Binder design against a GrpB family protein from Bacteriovoracales

Target sequence: MKFYEAQDYQDKVNEIFKDLESELSQHLVNVRIIHIGASSIPGAVSKGDLDVFVGVDKKDFESSLVTIKNLGYVEKEGTLRTPQLCMMVTDKYNYDVALQVVVNGSEFEYFIKFRDFMITRPDLVEELNALKRSCSDLNPDDYRAKKSNWVQGILKNL

Starting binder: QIDLTLGDRDLSRAISAAFAHPLDALDALKRAVQFYRDAGDEERYRRVLRVYRQWEDSLDSAA

Backbone model:
């Protein structure tokens, strides 16, 4: 696994997020556009990808997916898909970008709850950073298992 | 509780409706994976494992 320190990627990812936020807000109504994932947490070690929460009201979910597709996104095959969650990806920013399109108030608000909590806990951010740095020589499956265990421990307390 | 006559999307919809907390959904899927592995039901085991991985990856993408 290849991980980057925050100073090596966060300026770039923040720049791409601003462009993406501007484009989505011009085409979607009543939308919440929020930077999520490790790249949204100051000081976090990351693979450097950009994850974005796109929160819409239930009545607007399907039409928002159509609008987002027309902006050059596609639904990512093989990812969790429910009537309240759709993961969509694009290559158009020449960067690894994923949207989590979520119905407001659904169980998938945990993306924001996790981010908000971690931002208040630099000690836990550094704990996760140390875990990621220690896994640089591990295969992807072993890393996934360790990360999953850690993340689930945090979510139990939220 | 898991109805394996559904497609993957409909299964995930049923699981999402049955469990208010995503960790409870993940636990139920984990138990189903173990059940079908122990039963030797390879087809249901692989399908439930695929859905379990999708839920796990969704939680992991928060970090």
């Amino acid at each position: 696994m290849k991980f980057y320190e925050a100073q090596d990627y966060q300026d770039k990812v923040n720049e791409i997020f601003k462009d993406l936020e501007s484009e989505l807000s011009q085409h979607l109504v009543n939308v919440r556009i929020i930077h999520i994932g490790a790249s949204s947490i100051p000081g976090a070690v990351s693979k450097g990808d950009l994850d974005v929460f796109v929160g819409v009201d239930k009545k607007d979910f399907e039409s928002s997916l159509v609008t987002i597709k027309n902006l050059g996104y596609v639904e990512k095959e093989g990812t969790l898909r429910t009537p309240q969650l759709c993961m969509m990806v694009t290559d158009k920013y020449n960067y690894d970008v994923a949207l989590q399109v979520v119905v407001n108030g659904s169980e998938f608000e945990y993306f924001i709850k996790f981010r908000d909590f971690m931002i208040t806990r630099p000690d836990l951010v550094e704990e996760l950073n140390a875990l990621k740095r220690s896994c640089s020589d591990l295969n992807p499956d072993d890393y996934r298992a360790k990360k999953s265990n850690w993340v689930q421990g945090i979510l139990k307390n939220l | 509780q898991i109805d394996l006559t559904l497609g993957d999307r409909d299964l995930s919809r049923a699981i999402s409706a049955a469990f208010a907390h995503p960790l409870d959904a993940l636990d139920a899927l984990k138990r189903a994976v173990q059940f079908y592995r122990d039963a030797g039901d390879e087809e249901r085991y692989r399908r439930v494992l695929r859905v379990y991985r999708q839920w796990e990856d969704s939680l992991d993408s928060a970090a």

All structures and binding effects described here were computed, not measured.

1. The predicted effect of arginine in place of binder Gln54, phenylalanine in place of Leu59 and leucine in place of Ala63 was strongly negative. Arg54 kept glutamine's contacts and Leu63 added target Val151 and Lys147, but Phe59 lost both packing and a backbone hydrogen bond with target Tyr110. The rigid ring may have fitted poorly, although no replacement was isolated. The starting binder remained the parent, the best design so far.

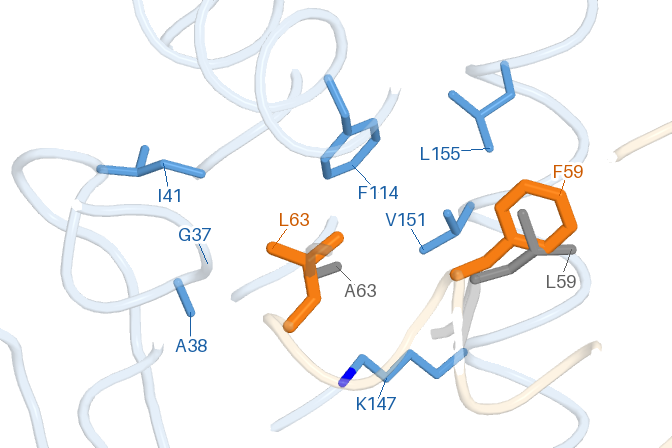
Leucine in place of binder Ala63 and phenylalanine in place of Leu59, near target Phe114, Val151 and Leu155, with old side chains gray, new ones orange and target residues blue. The close-ups each come from a single predicted structure, whose polar contacts are dashed; only those that persist from model to model count as bonds in the text.

2. With asparagine in place of binder His21 and glutamine in place of Glu56, the complex was predicted to form more readily. Position 21 stayed peripheral, grazing target Glu107 instead of Leu155. Gln56 dropped a negative charge but kept its hydrogen bond and packing with target Ser148. These contacts did not explain the gain. This design became the parent.

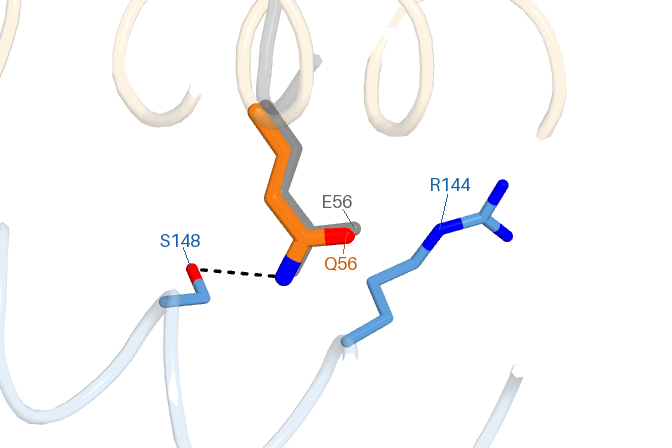
Glutamine in place of binder Glu56, near target Arg144 and Ser148.

3. Once given leucine in place of Arg9 and glutamate in place of Ser12, the binder was expected to bind far more loosely. Glu12 settled against target Leu80, but Leu9 gave up arginine's salt bridge to target Glu75 and its packing against Arg81. Losing that charge pair plausibly contributed. The parent stayed.

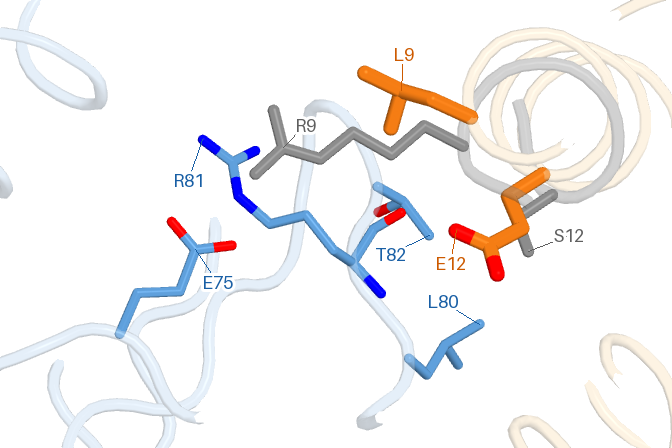
Leucine in place of binder Arg9 and glutamate in place of Ser12, near target Glu75, Leu80 and Arg81.

4. With asparagine in place of binder Ser16 and glutamate in place of Leu26, estimated affinity was far below the parent's. Position 16 lost its hydrogen bonds to target Gln84 and Glu107, while position 26 traded packing against target Gln152 for a hydrogen bond. Binder Arg9 and Arg13 also lost packing, suggesting that the first helix had shifted. The design was dropped.

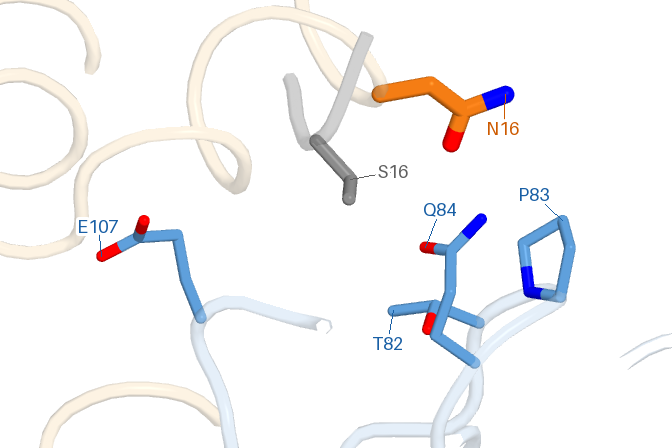
Asparagine in place of binder Ser16, near target Pro83, Gln84 and Glu107.

5. The computed effect of aspartate in place of binder Ser12 and glutamine in place of Arg53 was strongly negative. Asp12 hydrogen-bonded to the backbone of target Arg81, and Gln53 removed a like charge beside target Arg144. Both looked helpful, but binder Gln54 lost packing against target Thr79 and Leu80, as did binder Trp55 against target Phe108, which may have mattered more. The parent stayed.

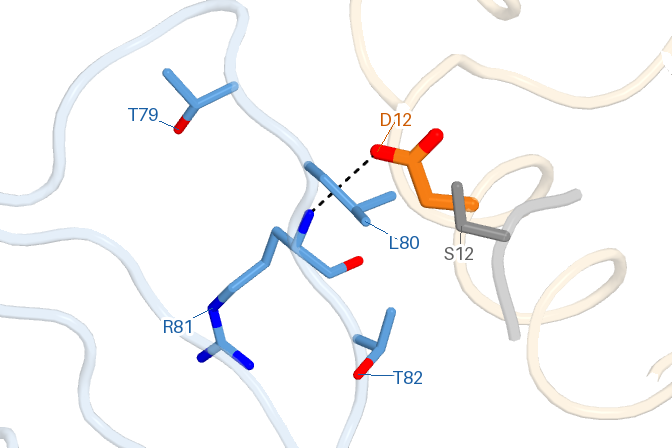
Aspartate in place of binder Ser12, near target Leu80 and Arg81.

6. With asparagine in place of binder Ser16 and lysine in place of Ser61, the complex was expected to form more readily. Asn16 kept serine's hydrogen bonds and added one to target Thr82, while lysine's long chain reached target Met87. Asn16 had made almost no contact in design 4, so its fit apparently depended on the accompanying replacement. This design became the parent.

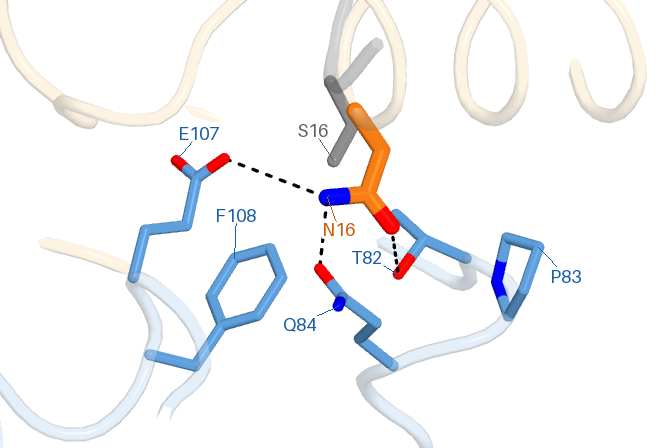
Asparagine in place of binder Ser16, near target Thr82, Gln84 and Glu107.

7. Once it carried histidine in place of Asn16 and valine in place of Leu59, the binder was predicted to bind far more loosely. His16 held no lasting contact where asparagine had bonded to target Thr82, Gln84 and Glu107. The shorter Val59 lost packing against target Tyr110 and Leu155. In this parent, the pair seemed to loosen two separate patches. Neither was kept.

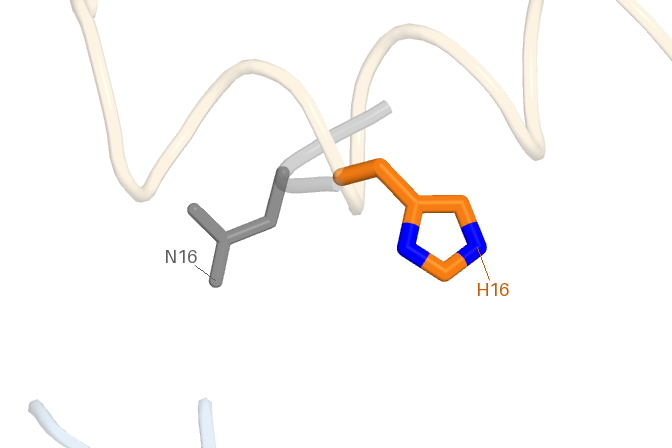
Histidine in place of binder Asn16, with the parent laid onto the new pose.

8. With glycine in place of binder Asp57 and phenylalanine in place of Ala62, estimated affinity was much lower than the parent's. Phe62 added packing against target Tyr110, Val151 and Leu155, but Gly57 lost the salt bridge to target Arg144, and binder Ser58 stopped hydrogen-bonding to target Tyr110. Flexible glycine may have weakened the third helix, or the ring may have displaced it. The parent stayed.

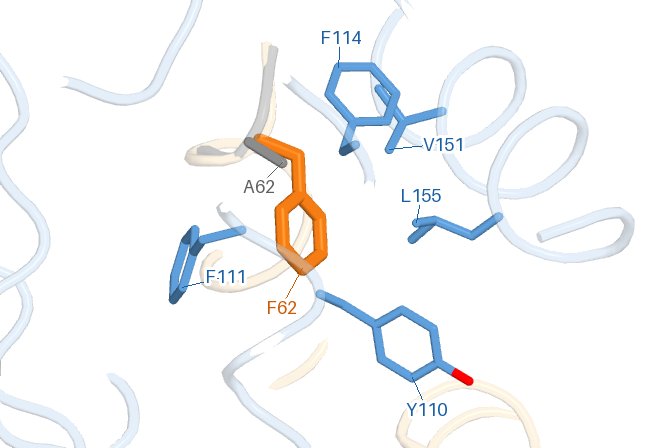
Phenylalanine in place of binder Ala62, near target Tyr110, Phe111 and Phe114.

9. The predicted effect of proline in place of binder Ala20, tyrosine in place of Trp55 and asparagine in place of Asp60 was positive. Pro20, in a loop, still only grazed target Glu107. Tyr55 kept target Leu80 but released Glu107 and Phe108. Asn60 hydrogen-bonded to the target backbone at Arg144 and Ser148, plausibly because an amide can donate hydrogen bonds where a carboxylate cannot. Credit could not be divided, and all three entered the new parent.

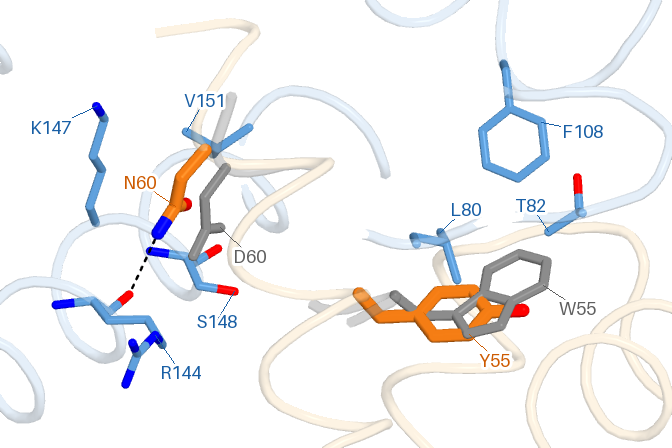
Asparagine in place of binder Asp60 and tyrosine in place of Trp55, near target Leu80, Arg144 and Ser148.

10. With phenylalanine in place of binder Arg13 and histidine in place of Asn16, the complex was predicted to form about as readily. Phe13 extended its packing from target Pro83 to Arg81 and Thr82. His16 also covered more of that loop and kept the hydrogen bond to target Gln84. Broader contact brought no evident benefit, and the parent stayed.

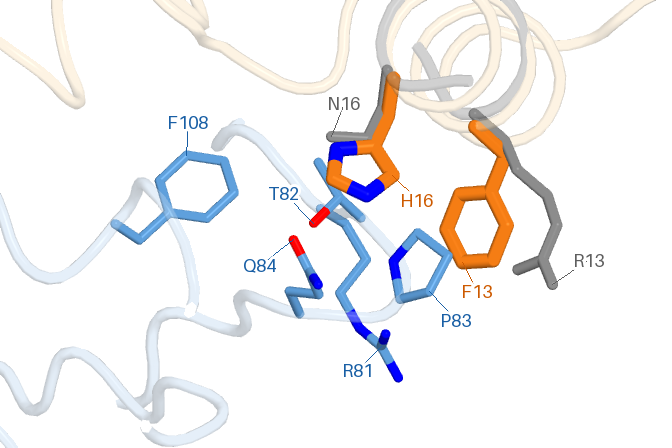
Histidine in place of binder Asn16 and phenylalanine in place of Arg13, near target Arg81 through Gln84.

11. Once given histidine in place of Asn16 and alanine in place of Ser58, the binder was expected to bind much as before. His16 again bonded to target Gln84. Ala58 still rested on target Leu80 and bonded to Tyr110 through its own backbone, suggesting that serine's hydroxyl was dispensable. Neither replacement was kept.

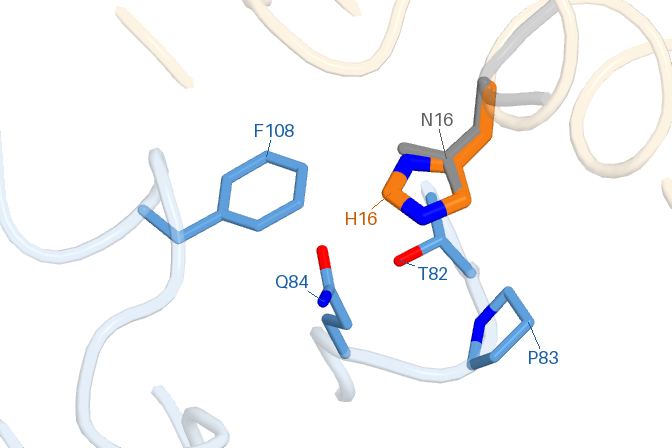
Histidine in place of binder Asn16, near target Thr82, Pro83 and Gln84.

12. With phenylalanine in place of binder Leu23 and asparagine in place of Tyr55, estimated affinity fell far below the parent's. Phe23 exchanged target Lys156 for Tyr110, while Asn55 still touched target Leu80. Farther away, binder Arg9 lost its salt bridge and Ser12 its hydrogen bond to the backbone of target Arg81. Either change in size may have reseated the binder. The parent stayed.

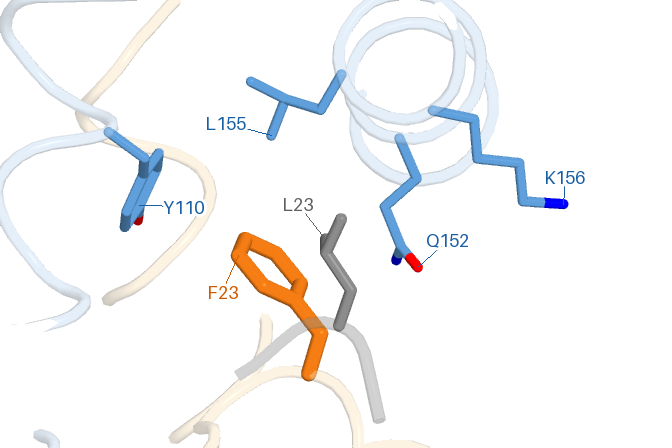
Phenylalanine in place of binder Leu23, near target Tyr110, Gln152, Leu155 and Lys156.

13. The computed effect of histidine in place of binder Asn16, alanine in place of Ser58 and valine in place of Leu59 was roughly neutral. His16 and Ala58 behaved as in design 11. Val59 kept packing against target Val151 but not Tyr110, Gln152 or Leu155. Two of these replacements had fared badly in design 7, so the newer parent or Ala58 presumably accommodated them. The parent stayed.

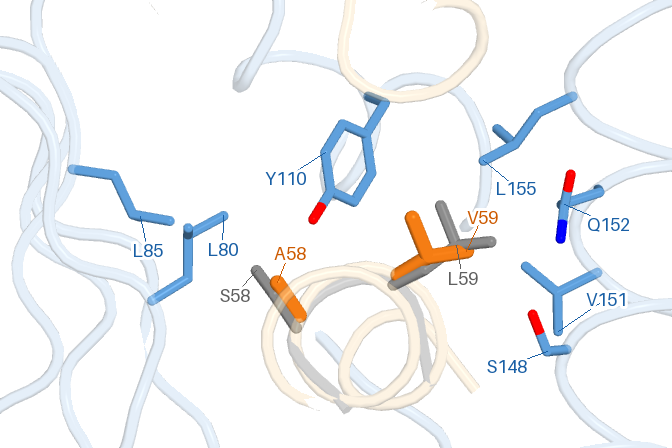
Valine in place of binder Leu59 and alanine in place of Ser58, near target Leu80, Tyr110 and Val151.

14. With leucine in place of binder Ser12 and valine in place of Ser58, the complex was predicted to form less readily. Val58 added packing against target Leu85 and Phe111. Leu12 met target Leu80 but lost serine's hydrogen bond, and binder Arg9 lost target Glu75 and Arg81. The nonpolar gains apparently failed to repay those losses. The design was dropped.

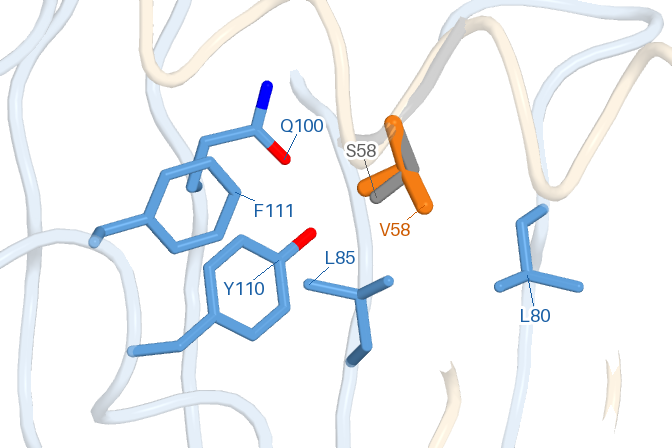
Valine in place of binder Ser58, near target Leu80, Leu85 and Phe111.

15. Once it carried valine in place of Leu23, methionine in place of Gln56 and arginine in place of Ala63, the binder was expected to bind far more loosely. The original residues had touched target Leu155, Ser148 and Phe114, respectively, among others. The new binder could not be placed reliably, so contacts offered no explanation. The parent stayed.

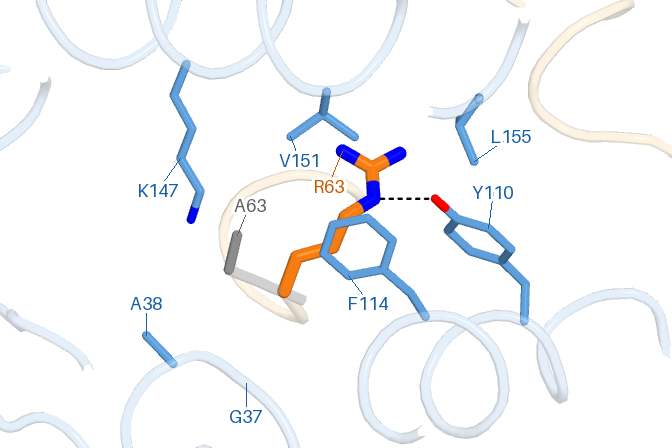
Arginine in place of binder Ala63, with target Phe114, Lys147 and Val151.

16. With threonine in place of binder Ser12 and glutamate in place of Arg53, estimated affinity was close to the parent's. Arg53 had paired with target Asp141 while sitting near the positive Arg144. Glu53 reversed the arrangement, so attraction and repulsion may have balanced either way. Thr12 lost serine's hydrogen bond. Neither replacement was kept.

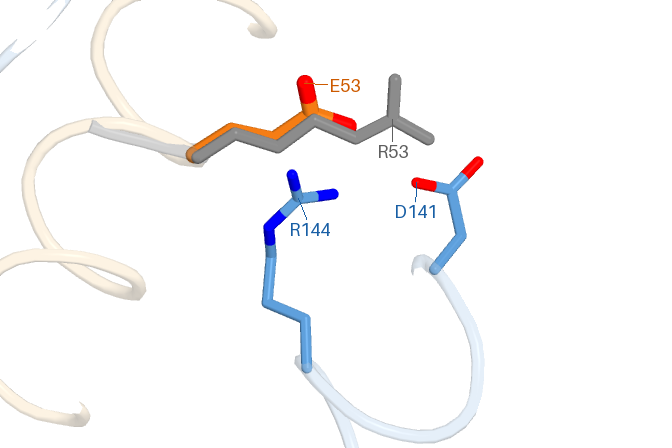
Glutamate in place of binder Arg53, near target Asp141 and Arg144.

17. The predicted effect of glutamate in place of binder Gln56 and alanine in place of both Ser58 and Lys61 was about neutral. Glu56 kept glutamine's packing, and Ala58 retained target Leu80 and Tyr110. Ala61 gave up the salt bridges that lysine made in this parent with target Asp49 and Asp51, suggesting that they were not essential. The parent stayed.

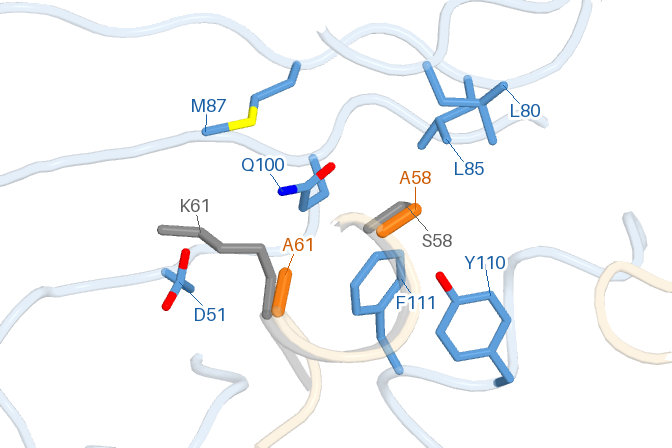
Alanine in place of binder Ser58 and Lys61, near target Asp51, Leu80 and Tyr110.

18. With lysine in place of binder Gln54 and valine in place of Asp57, the complex was expected to form about as readily. Both positions kept their packing, but Lys54 lost the hydrogen bond to the backbone of target Gly78, and Val57 the salt bridge to target Arg144. Losing that bridge therefore probably did not explain design 8 by itself. The parent stayed.

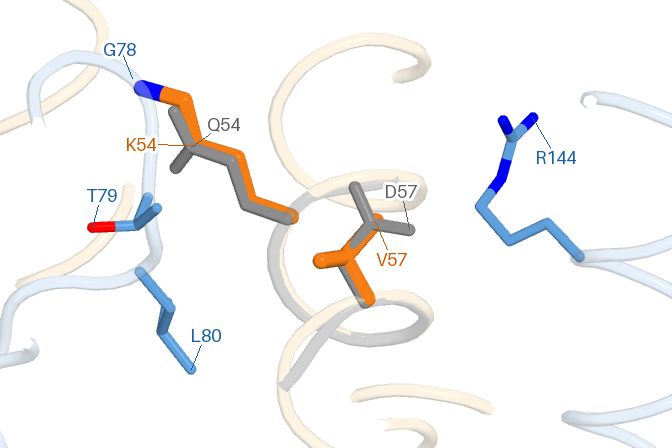
Lysine in place of binder Gln54 and valine in place of Asp57, near target Gly78, Leu80 and Arg144.

Design 9 was the best overall, predicted to bind far better than the starting binder. It carried the replacements Asn16, Pro20, Asn21, Tyr55, Gln56, Asn60 and Lys61.

Final binder: QIDLTLGDRDLSRAINAAFPNPLDALDALKRAVQFYRDAGDEERYRRVLRVYRQYQDSLNKAA

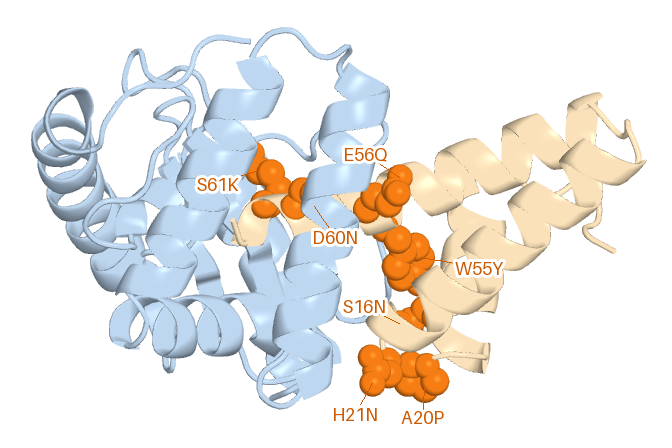
The whole final complex, with the target pale blue, the binder pale orange and side chains that differ from the start as orange spheres.

The predictions favored a polar first helix along the target's loop, with Arg9 paired to target Glu75, a small hydroxyl-bearing residue at 12, and a hydrogen-bonding partner for target Gln84 at 16. In the second helix they favored nonpolar side chains, with Pro22 against target Phe108 and Tyr110, and Leu23 and Leu26 around target Gln152.

The third helix carried the broadest contact. The favored arrangement set Gln54 and an aromatic residue at 55 against target Leu80, an aliphatic residue at 59 against target Val151, an amide at 60 toward the target backbone, and small residues at 58, 62 and 63 beside target Tyr110, Phe111 and Phe114. Charges at binder positions 53, 56, 57 and 61 seemed negotiable.

The predictions disfavored designs that disengaged binder Arg9 or placed an acid or leucine at 12, phenylalanine or valine at 23, glutamate at 26, glycine at 57, a ring at 59, or bulk at 62 or 63. Because replacements always came in groups, each of these preferences remained an inference.